Designing a minibinder against EspC, swap by swap

The target is the excreted virulence factor EspC (type VII ESX diderm) from Micrococcus terreus.

Target sequence: MPTINYQAVFTFLDRVDPVVLDMPEDKVAVEDAVADLKLAFGTTACAGRTESAGADNLGPALMDVIVQCENLAAGTREAATHWQAGDREMAVRAESQAVE

Starting binder sequence: EELSLSELAREALKKRGKGEPPPFSAAEEIDEADIIIRFYEVNQRRIEKLEELRSVFEEIKEEAEERGELTEEALEKLEEILEIIDKIIERLES

The predicted pose of the binder on its target:
Amino acid sequence: MPTINYQAVFTFLDRVDPVVLDMPEDKVAVEDAVADLKLAFGTTACAGRTESAGADNLGPALMDVIVQCENLAAGTREAATHWQAGDREMAVRAESQAVE
Amino acid sequence: EELSLSELAREALKKRGKGEPPPFSAAEEIDEADIIIRFYEVNQRRIEKLEELRSVFEEIKEEAEERGELTEEALEKLEEILEIIDKIIERLES
């Protein structure tokens, strides 16, 4: 059996959870600021550039970050739980699901 | 508390060449460290994406300045956007 510092792993995951929960609020806040910036540019070309950056760059990047954090944290927690219980096969399955 | 996530991941990477766990005693620490390394690698990629995003809005600021379209209101909102992006980056580095 591998020697795993479960307390350190769970403590790290407990620190990550609030970061992940706060990210949707940050995403909304920056999306709102982009919308306000577009309005501030009015009918200029910069308004269109701003809208494109929000739709093409900001949204996908933040969603990708949020999903990856959620998947990794959940899978890691499940795997650590199974390792702690000595269920090595279930821990391997949970780790595989974390990367999907 | 003396070692950060990135320091732990760096030490684990020195012990591994690839993603497969080795069969002897280094594997025991590396299984824990593989999880931490994945967080470190994903965080670095996410930070790079956020820095690219930040750069896009810096370009918009420069374009607006060149065209004389950068009003005080637009500048305030651009700075707000950059501050929020920097805040997210700081959270990922913690």
């Amino acid at each position: 059996m591998p020697t795993i510092n479960y307390q350190a792993v769970f403590t790290f995951l407990d620190r990550v959870d609030p970061v992940v929960l706060d990210m949707p609020e940050d995403k909304v806040a920056v999306e709102d600021a982009v919308a306000d910036l577009k309005l501030a540019f009015g009918t200029t070309a910069c308004a269109g550039r701003t809208e494109s950056a929000g739709a093409d760059n900001l949204g996908p990047a933040l969603m990708d970050v949020i999903v990856q954090c959620e998947n990794l944290a959940a899978g890691t927690r499940e795997a650590a739980t199974h390792w702690q219980a000595g269920d090595r096969e279930m821990a391997v399955r949970a780790e595989s699901q974390a990367v999907e | 508390e003396e070692l950060s996530l990135s320091e732990l991941a760096r030490e684990a990477l020195k012990k591994r060449g690839k993603g497969e766990p080795p069969p002897f005693s280094a594997a025991e620490e590396i299984d824990e460290a593989d999880i931490i390394i994945r967080f470190y690698e994903v965080n670095q990629r996410r930070i790079e994406k956020l820095e690219e995003l930040r750069s896009v809005f810096e370009e918009i600021k420069e374009e607006a300045e060149e065209r004389g379209e950068l009003t005080e209101e637009a500048l305030e909102k651009l700075e707000e956007i950059l501050e929020i992006i920097d805040k997210i980056i700081e959270r990922l580095e913690s």

All structures and binding outcomes here are computed predictions; none is a measurement.

Step 1 tries D31I/E80I on the starting binder, the initial working design. Binder D31 sits in a loop with no lasting target contact, while E80 in helix 3 rests against target A33. Does this pair bring about stronger binding?

Prediction: No, binding about matches the start. I31 finds no steady partner either, and I80 only grazes A33. The binder shifts position, and its L5 leaves target F12. Greasier side chains seem to add little without a surface to bury against. Neither swap is kept.

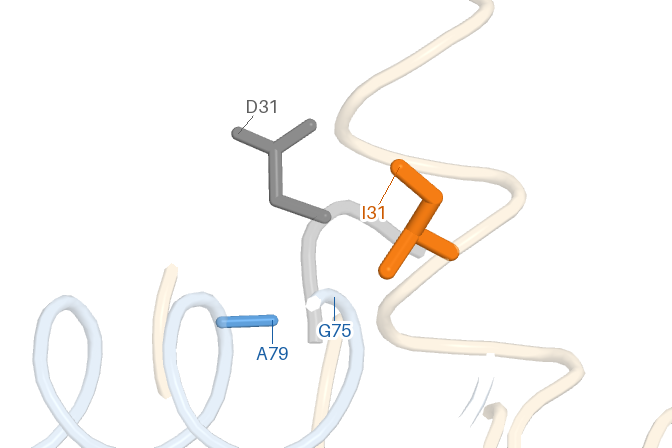
D31I near target G75 and A79, with the old binder overlaid on the new pose; in close-ups the old side chain is gray, the new one orange and target residues blue. Only one of the repeated predictions is pictured each time, with dashes for its possible hydrogen bonds; a bond that most other predictions lack is treated as absent in the text.

Step 2 tries R46Y/I81N. Binder R46 in helix 2 lies against target V65 and C69, and binder I81 in helix 3 touches target V30, A33, V34 and L37. Does the binder bind better with these swaps?

Prediction: Yes, far better. Y46 nestles among target M23, L62, V65 and I66, a nonpolar patch that probably suits an aromatic ring better than a charged arginine. N81 touches A33 and hydrogen-bonds to its backbone. Binder V42, L50 and F57 gain packing, while K49 and K77 lose salt bridges. This step alone cannot divide the credit between the swaps. Both enter the working design.

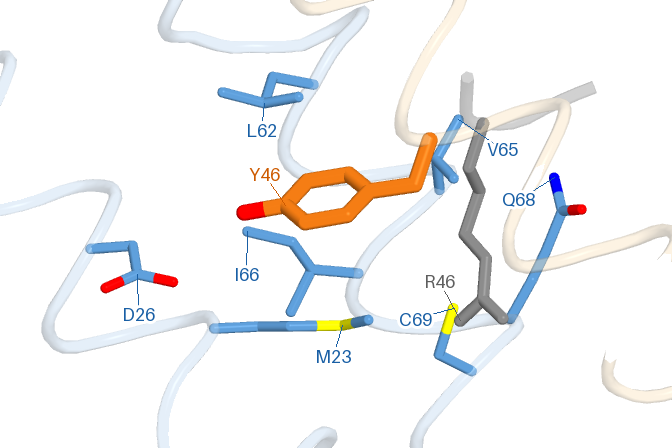
R46Y among target M23, D26, L62, V65, I66, Q68 and C69.

Step 3 tries Y46Q, replacing the binder tyrosine that contacts target M23, L62, V65 and I66. Does this swap hurt binding?

Prediction: Yes, binding suffers. Q46 still reaches M23 and V65 but gives up L62 and I66. The smaller, more polar glutamine probably fills this hydrophobic patch less well, which suggests that the ring itself matters. Y46 stays.

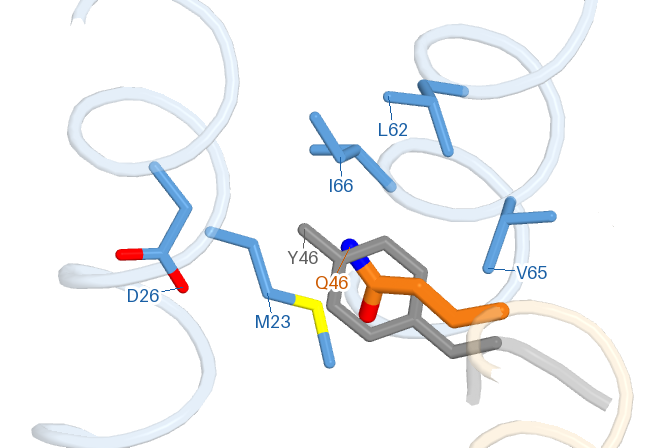
Y46Q with target M23, D26, L62, V65 and I66.

Step 4 tries S25G/E28A in the binder loop before helix 2. S25 has no stable target contact, and E28 just brushes target W83. Is binding up, down or flat?

Prediction: Up. The G25 backbone hydrogen-bonds to target E95, and A28 lightly touches W83 and E95. Nearby, binder F24 gains target A98 and V99, and binder E29 hydrogen-bonds to target Y6. Glycine's backbone freedom may help the loop settle, and removing an acid may ease repulsion from E95, though the two effects are not separated. Both swaps join the working design.

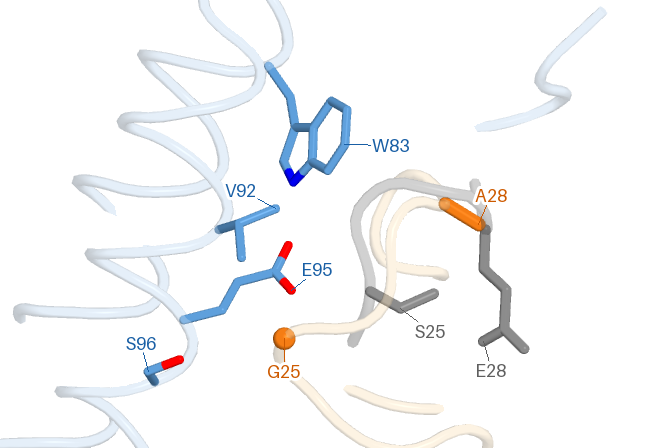
S25G/E28A beside target W83, V92, E95 and S96.

Step 5 tries K49V in helix 2, where the binder's lysine skims target L62 and V65. Does it strengthen, weaken or preserve binding?

Prediction: Preserves it, by this estimate. V49 sits against target A61 and L62, but binder L53 loses target N57, so the gain and loss may cancel. The working design keeps K49.

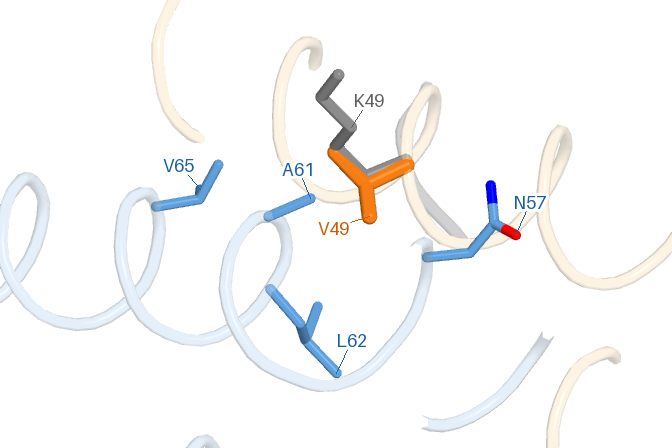
K49V with target N57, A61, L62 and V65.

Step 6 tries F39I. Binder F39 in helix 2 is surrounded by target F12, L13, V16, L72 and A73. Does the swap give stronger binding than the working design?

Prediction: No, binding weakens. I39 holds F12, V16 and L72 but misses L13 and A73, and binder E29 loses its hydrogen bond to target Y6. Hydrophobicity alone seems insufficient here: the pocket probably favors the reach and flat shape of phenylalanine. F39 stays.

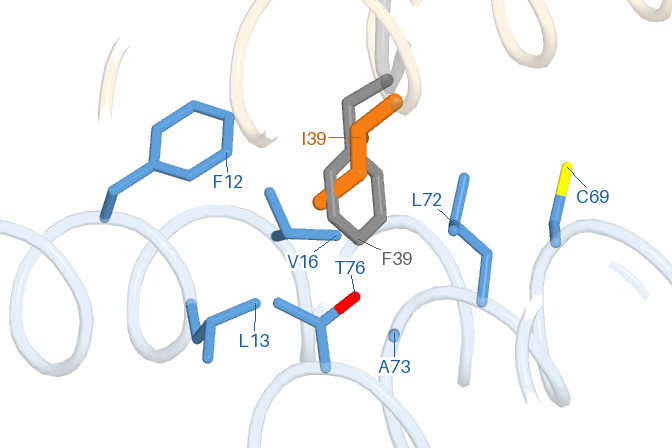
F39I among target F12, L13, V16, L72, A73 and T76.

Step 7 tries F24V/E63L. Binder F24 in the loop lies against target L72, E95, A98 and V99, and binder E63 in helix 2 forms a salt bridge with target R49. Does the binder bind better with this pair?

Prediction: No, worse. V24 makes no lasting contact, and its loop neighbors G25 and E29 lose their hydrogen bonds to the target. L63 touches target C46 but cannot pair with a charge. A loosened loop, the missing salt bridge or both could be responsible. Both swaps are dropped.

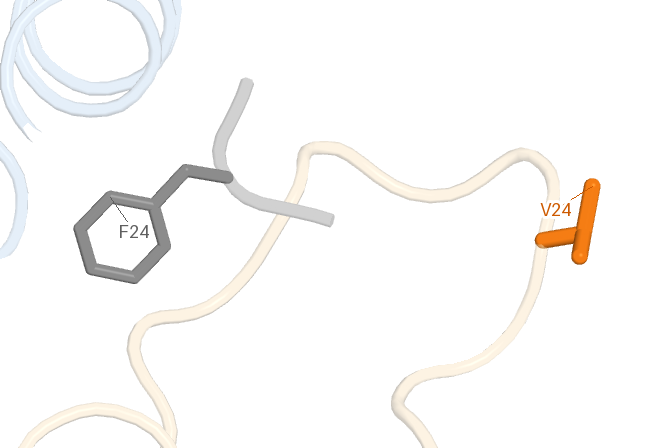
F24V, with the old binder overlaid on the new pose and no target residue near enough to draw.

Step 8 tries E32Q/R45Y in binder helix 2. E32 touches target V9, and R45 hydrogen-bonds to target Q68. Would these swaps harm binding?

Prediction: Yes, binding suffers. Q32 contacts target A8 instead, and Y45 leans on target V65. Elsewhere, binder F24, E29 and F39 lose contacts with target A98, Y6 and L13, respectively. These knock-on losses may explain the decline, but neither swap can be singled out. The working design is unchanged.

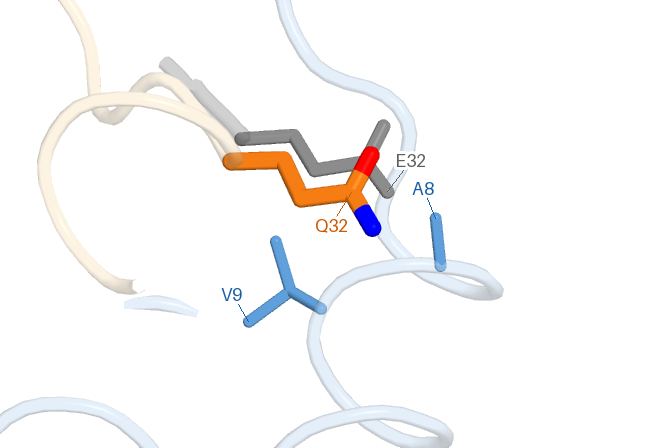
E32Q beside target A8 and V9.

Step 9 tries E29M/R45Y. Binder E29 in the loop touches target I4 and W83 and hydrogen-bonds to Y6, while binder R45 bonds to target Q68. Does binding go up, go down or stay flat?

Prediction: Down. M29 trades its old partners for target E95, and Y45 again meets target V65. Binder G25 loses its bond to E95, and binder F39 again loses target L13. R45Y is a suspect because it appears in both declines, but its companion swaps could each do harm. Neither swap is kept.

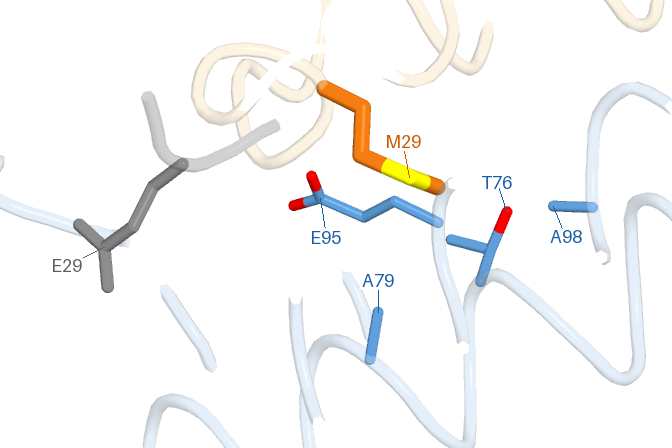
E29M near target T76, A79, E95 and A98, with the old binder overlaid on the new pose.

Step 10 tries E63D/I84V. Binder E63 pairs with target R49, and binder I84 in helix 3 grazes target A29, V30 and A33. Is binding strengthened, weakened or preserved?

Prediction: Preserved, by this estimate. D63 keeps the salt bridge and touches target C46, while V84 rests on A29 and V30. Each swap shortens a side chain without changing its character, which probably explains the tolerance. Neither is carried forward.

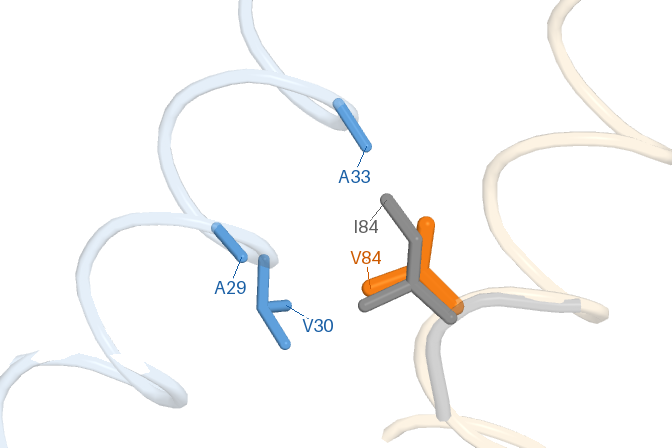
I84V with target A29, V30 and A33.

Step 11 tries R45K, replacing the binder arginine that hydrogen-bonds to target Q68. Does stronger binding result?

Prediction: No, binding about matches the working design. K45 makes only glancing contact with target V65 and Q68. The hydrogen bond therefore looks dispensable, and its loss alone is unlikely to explain steps 8 and 9. R45 stays.

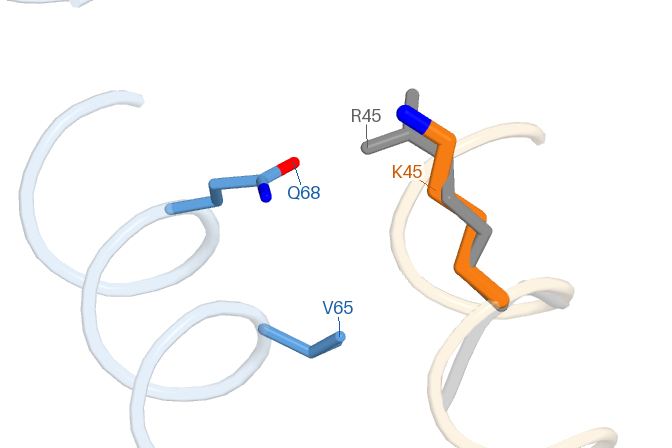
R45K beside target V65 and Q68.

Step 12 tries V56I in helix 2, where the binder's valine lightly touches target R49, A53 and N57. Does the binder bind better with isoleucine?

Prediction: No, about the same. I56 brushes the same residues just as lightly, so the extra carbon apparently fills no pocket. V56 stays.

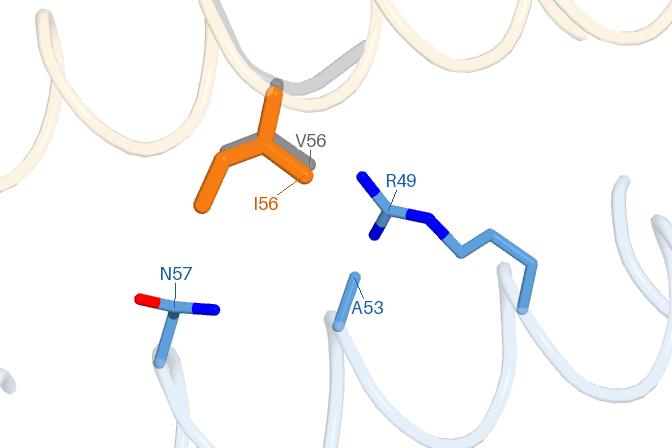
V56I near target R49, A53 and N57.

Step 13 tries V42I/N81I. Binder V42 in helix 2 contacts target Q68, C69 and L72. Binder N81 touches target A33 and V34 and bonds to the A33 backbone. Does this pair hurt binding?

Prediction: No, it is essentially neutral. I42 keeps Q68 and C69 but loses L72, while the restored I81 lies against target A33, V34 and L37. Unless the swaps offset each other, position 81 accepts either residue, pointing to Y46 as the likelier source of the gain in step 2. The working design keeps V42 and N81.

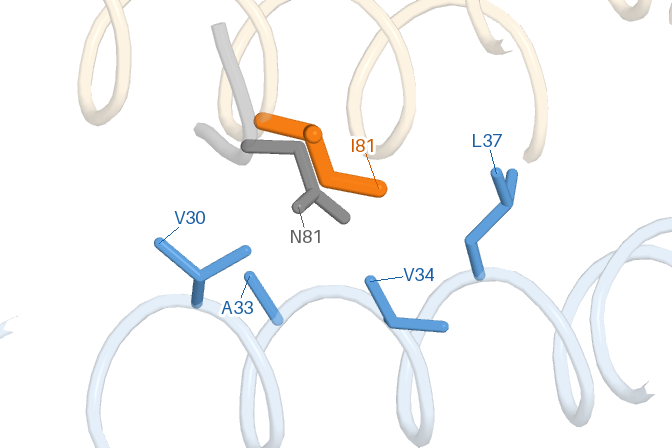
N81I with target V30, A33, V34 and L37.

Step 14 tries F39L/A74D. Binder F39 sits among target F12, L13, V16, L72 and A73, and binder A74 in helix 3 touches target F41. Up, down or flat: where does binding go?

Prediction: Far down. No reliable bound arrangement emerges, so contacts cannot explain the result. Leucine may underfill the pocket, as isoleucine seemed to, and aspartate may force a charge against the nonpolar F41 ring. Both swaps are discarded.

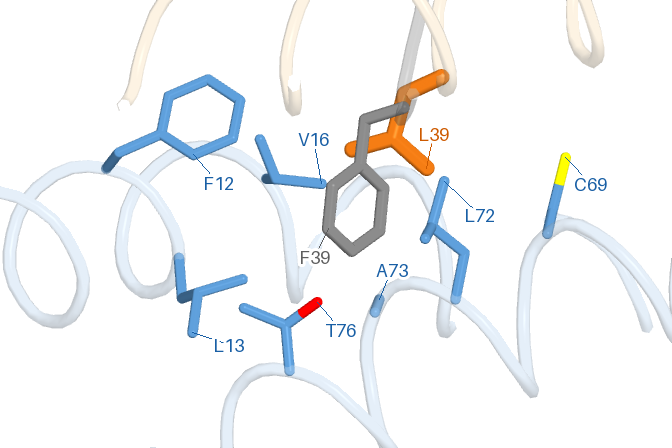
F39L with target F12, L13, V16, L72, A73 and T76.

Step 15 tries I60Q in helix 2, where the binder's isoleucine presses against target F41 and R49. Does it strengthen, weaken or preserve binding?

Prediction: Weakens it greatly, by this estimate. Q60 keeps R49 and hydrogen-bonds to target T50, but leaves F41. Binder E69 also loses its bond to the backbone of target C46. A new polar contact apparently cannot repay the loss of hydrophobic cover over F41. I60 stays.

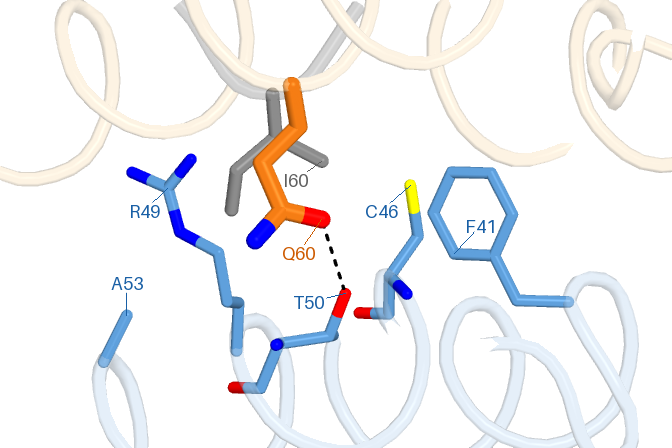
I60Q among target F41, C46, R49, T50 and A53.

Step 16 tries L8M in helix 1, where the binder's leucine rests on target F12. Does methionine bring about stronger binding?

Prediction: No, binding is about level with the working design. M8 also rests on F12, suggesting that either nonpolar side chain serves. L8 stays.

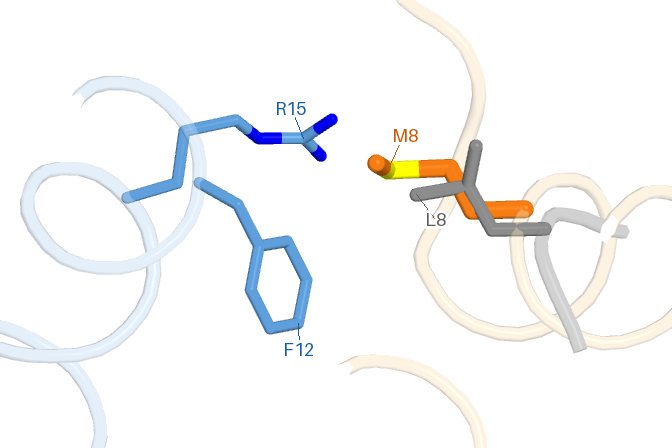
L8M beside target F12 and R15.

Step 17 tries I88P near the end of helix 3, where the binder's isoleucine touches target D26. Does the binder bind better with proline?

Prediction: Yes, better. P88 still touches D26, and binder Y46 now hydrogen-bonds to that aspartate. Binder K49 and I84 gain packing against target V65 and A29, respectively, while N81 loses its hydrogen bond. Proline usually disrupts a helix, but this near the chain's end it may allow a small adjustment that seats other residues better. I88P enters the working design.

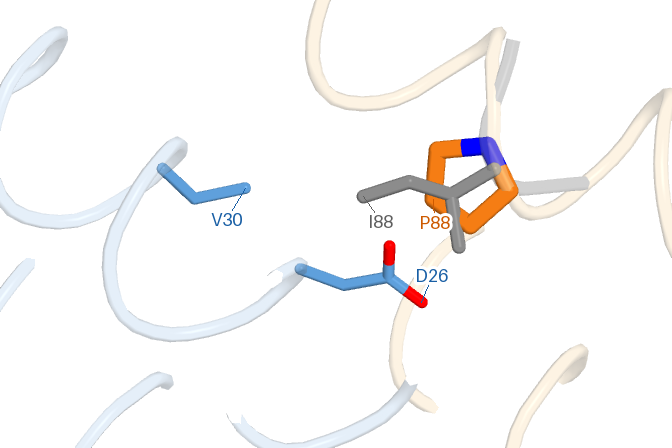
I88P near target D26 and V30.

Step 18 tries K18G/I30L at binder loop positions. K18 has no steady target partner, while I30 lies against target A79, A80, W83 and E95. Would this pair hurt binding?

Prediction: No, it is essentially neutral. G18 also lacks a partner, and L30 keeps the same contacts, probably because leucine offers similar nonpolar bulk. Neither swap is kept.

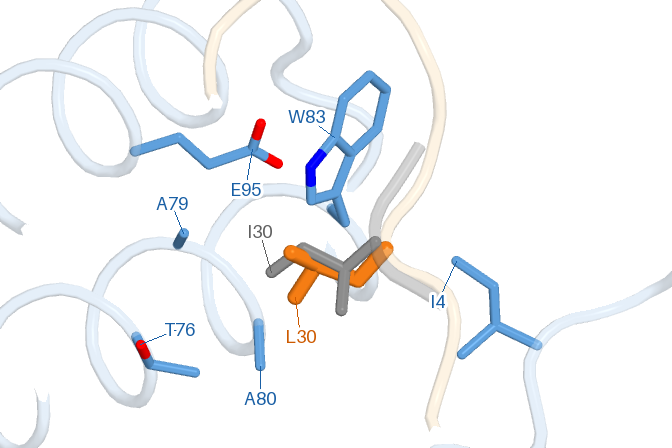
I30L among target I4, T76, A79, A80, W83 and E95.

The best design overall carries S25G/E28A/R46Y/I81N/I88P. It is predicted to bind far better than the start, and its interface is modelled with confidence.

Final binder sequence: EELSLSELAREALKKRGKGEPPPFGAAAEIDEADIIIRFYEVNQRYIEKLEELRSVFEEIKEEAEERGELTEEALEKLEENLEIIDKPIERLES

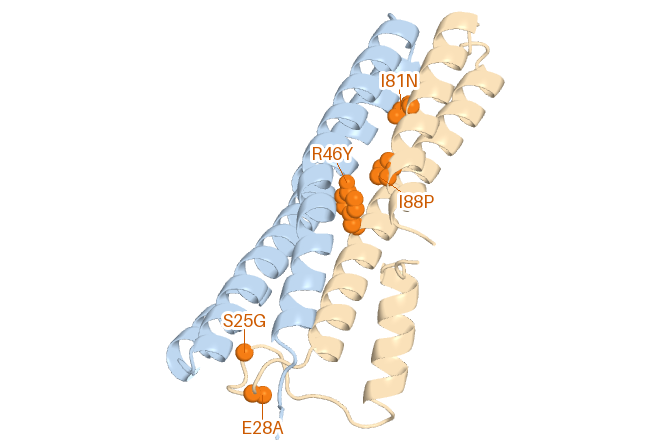
The whole final complex, with the target pale blue, the binder pale orange and side chains that differ from the start as orange spheres.

The predictions favor a binder whose helix 2 covers the target's hydrophobic patches with well-fitting side chains. Single swaps give the clearest evidence: phenylalanine at binder position 39 for the pocket around target F12, L13 and L72, tyrosine at 46 for the patch around target M23, L62 and I66, and nonpolar isoleucine at 60 against target F41. The tyrosine also offers a hydroxyl to target D26.

They also favor a binder loop that lies close to the target. G25 and A28 help as a pair, F24 and I30 supply nonpolar packing, and E29 bonds to target Y6, a contact lost in several variants with weaker predicted binding. An acid at binder position 63, facing target R49, fits the results, though its contribution is never isolated. Binder positions 8, 45, 49 and 56 tolerate the single swaps tried without gaining from them.

The predictions argue against trading the rings at 39 and 46 for smaller side chains, and against placing polar or, less certainly, charged groups on target F41. They also give no reason to add hydrophobic bulk where it scarcely reaches the target.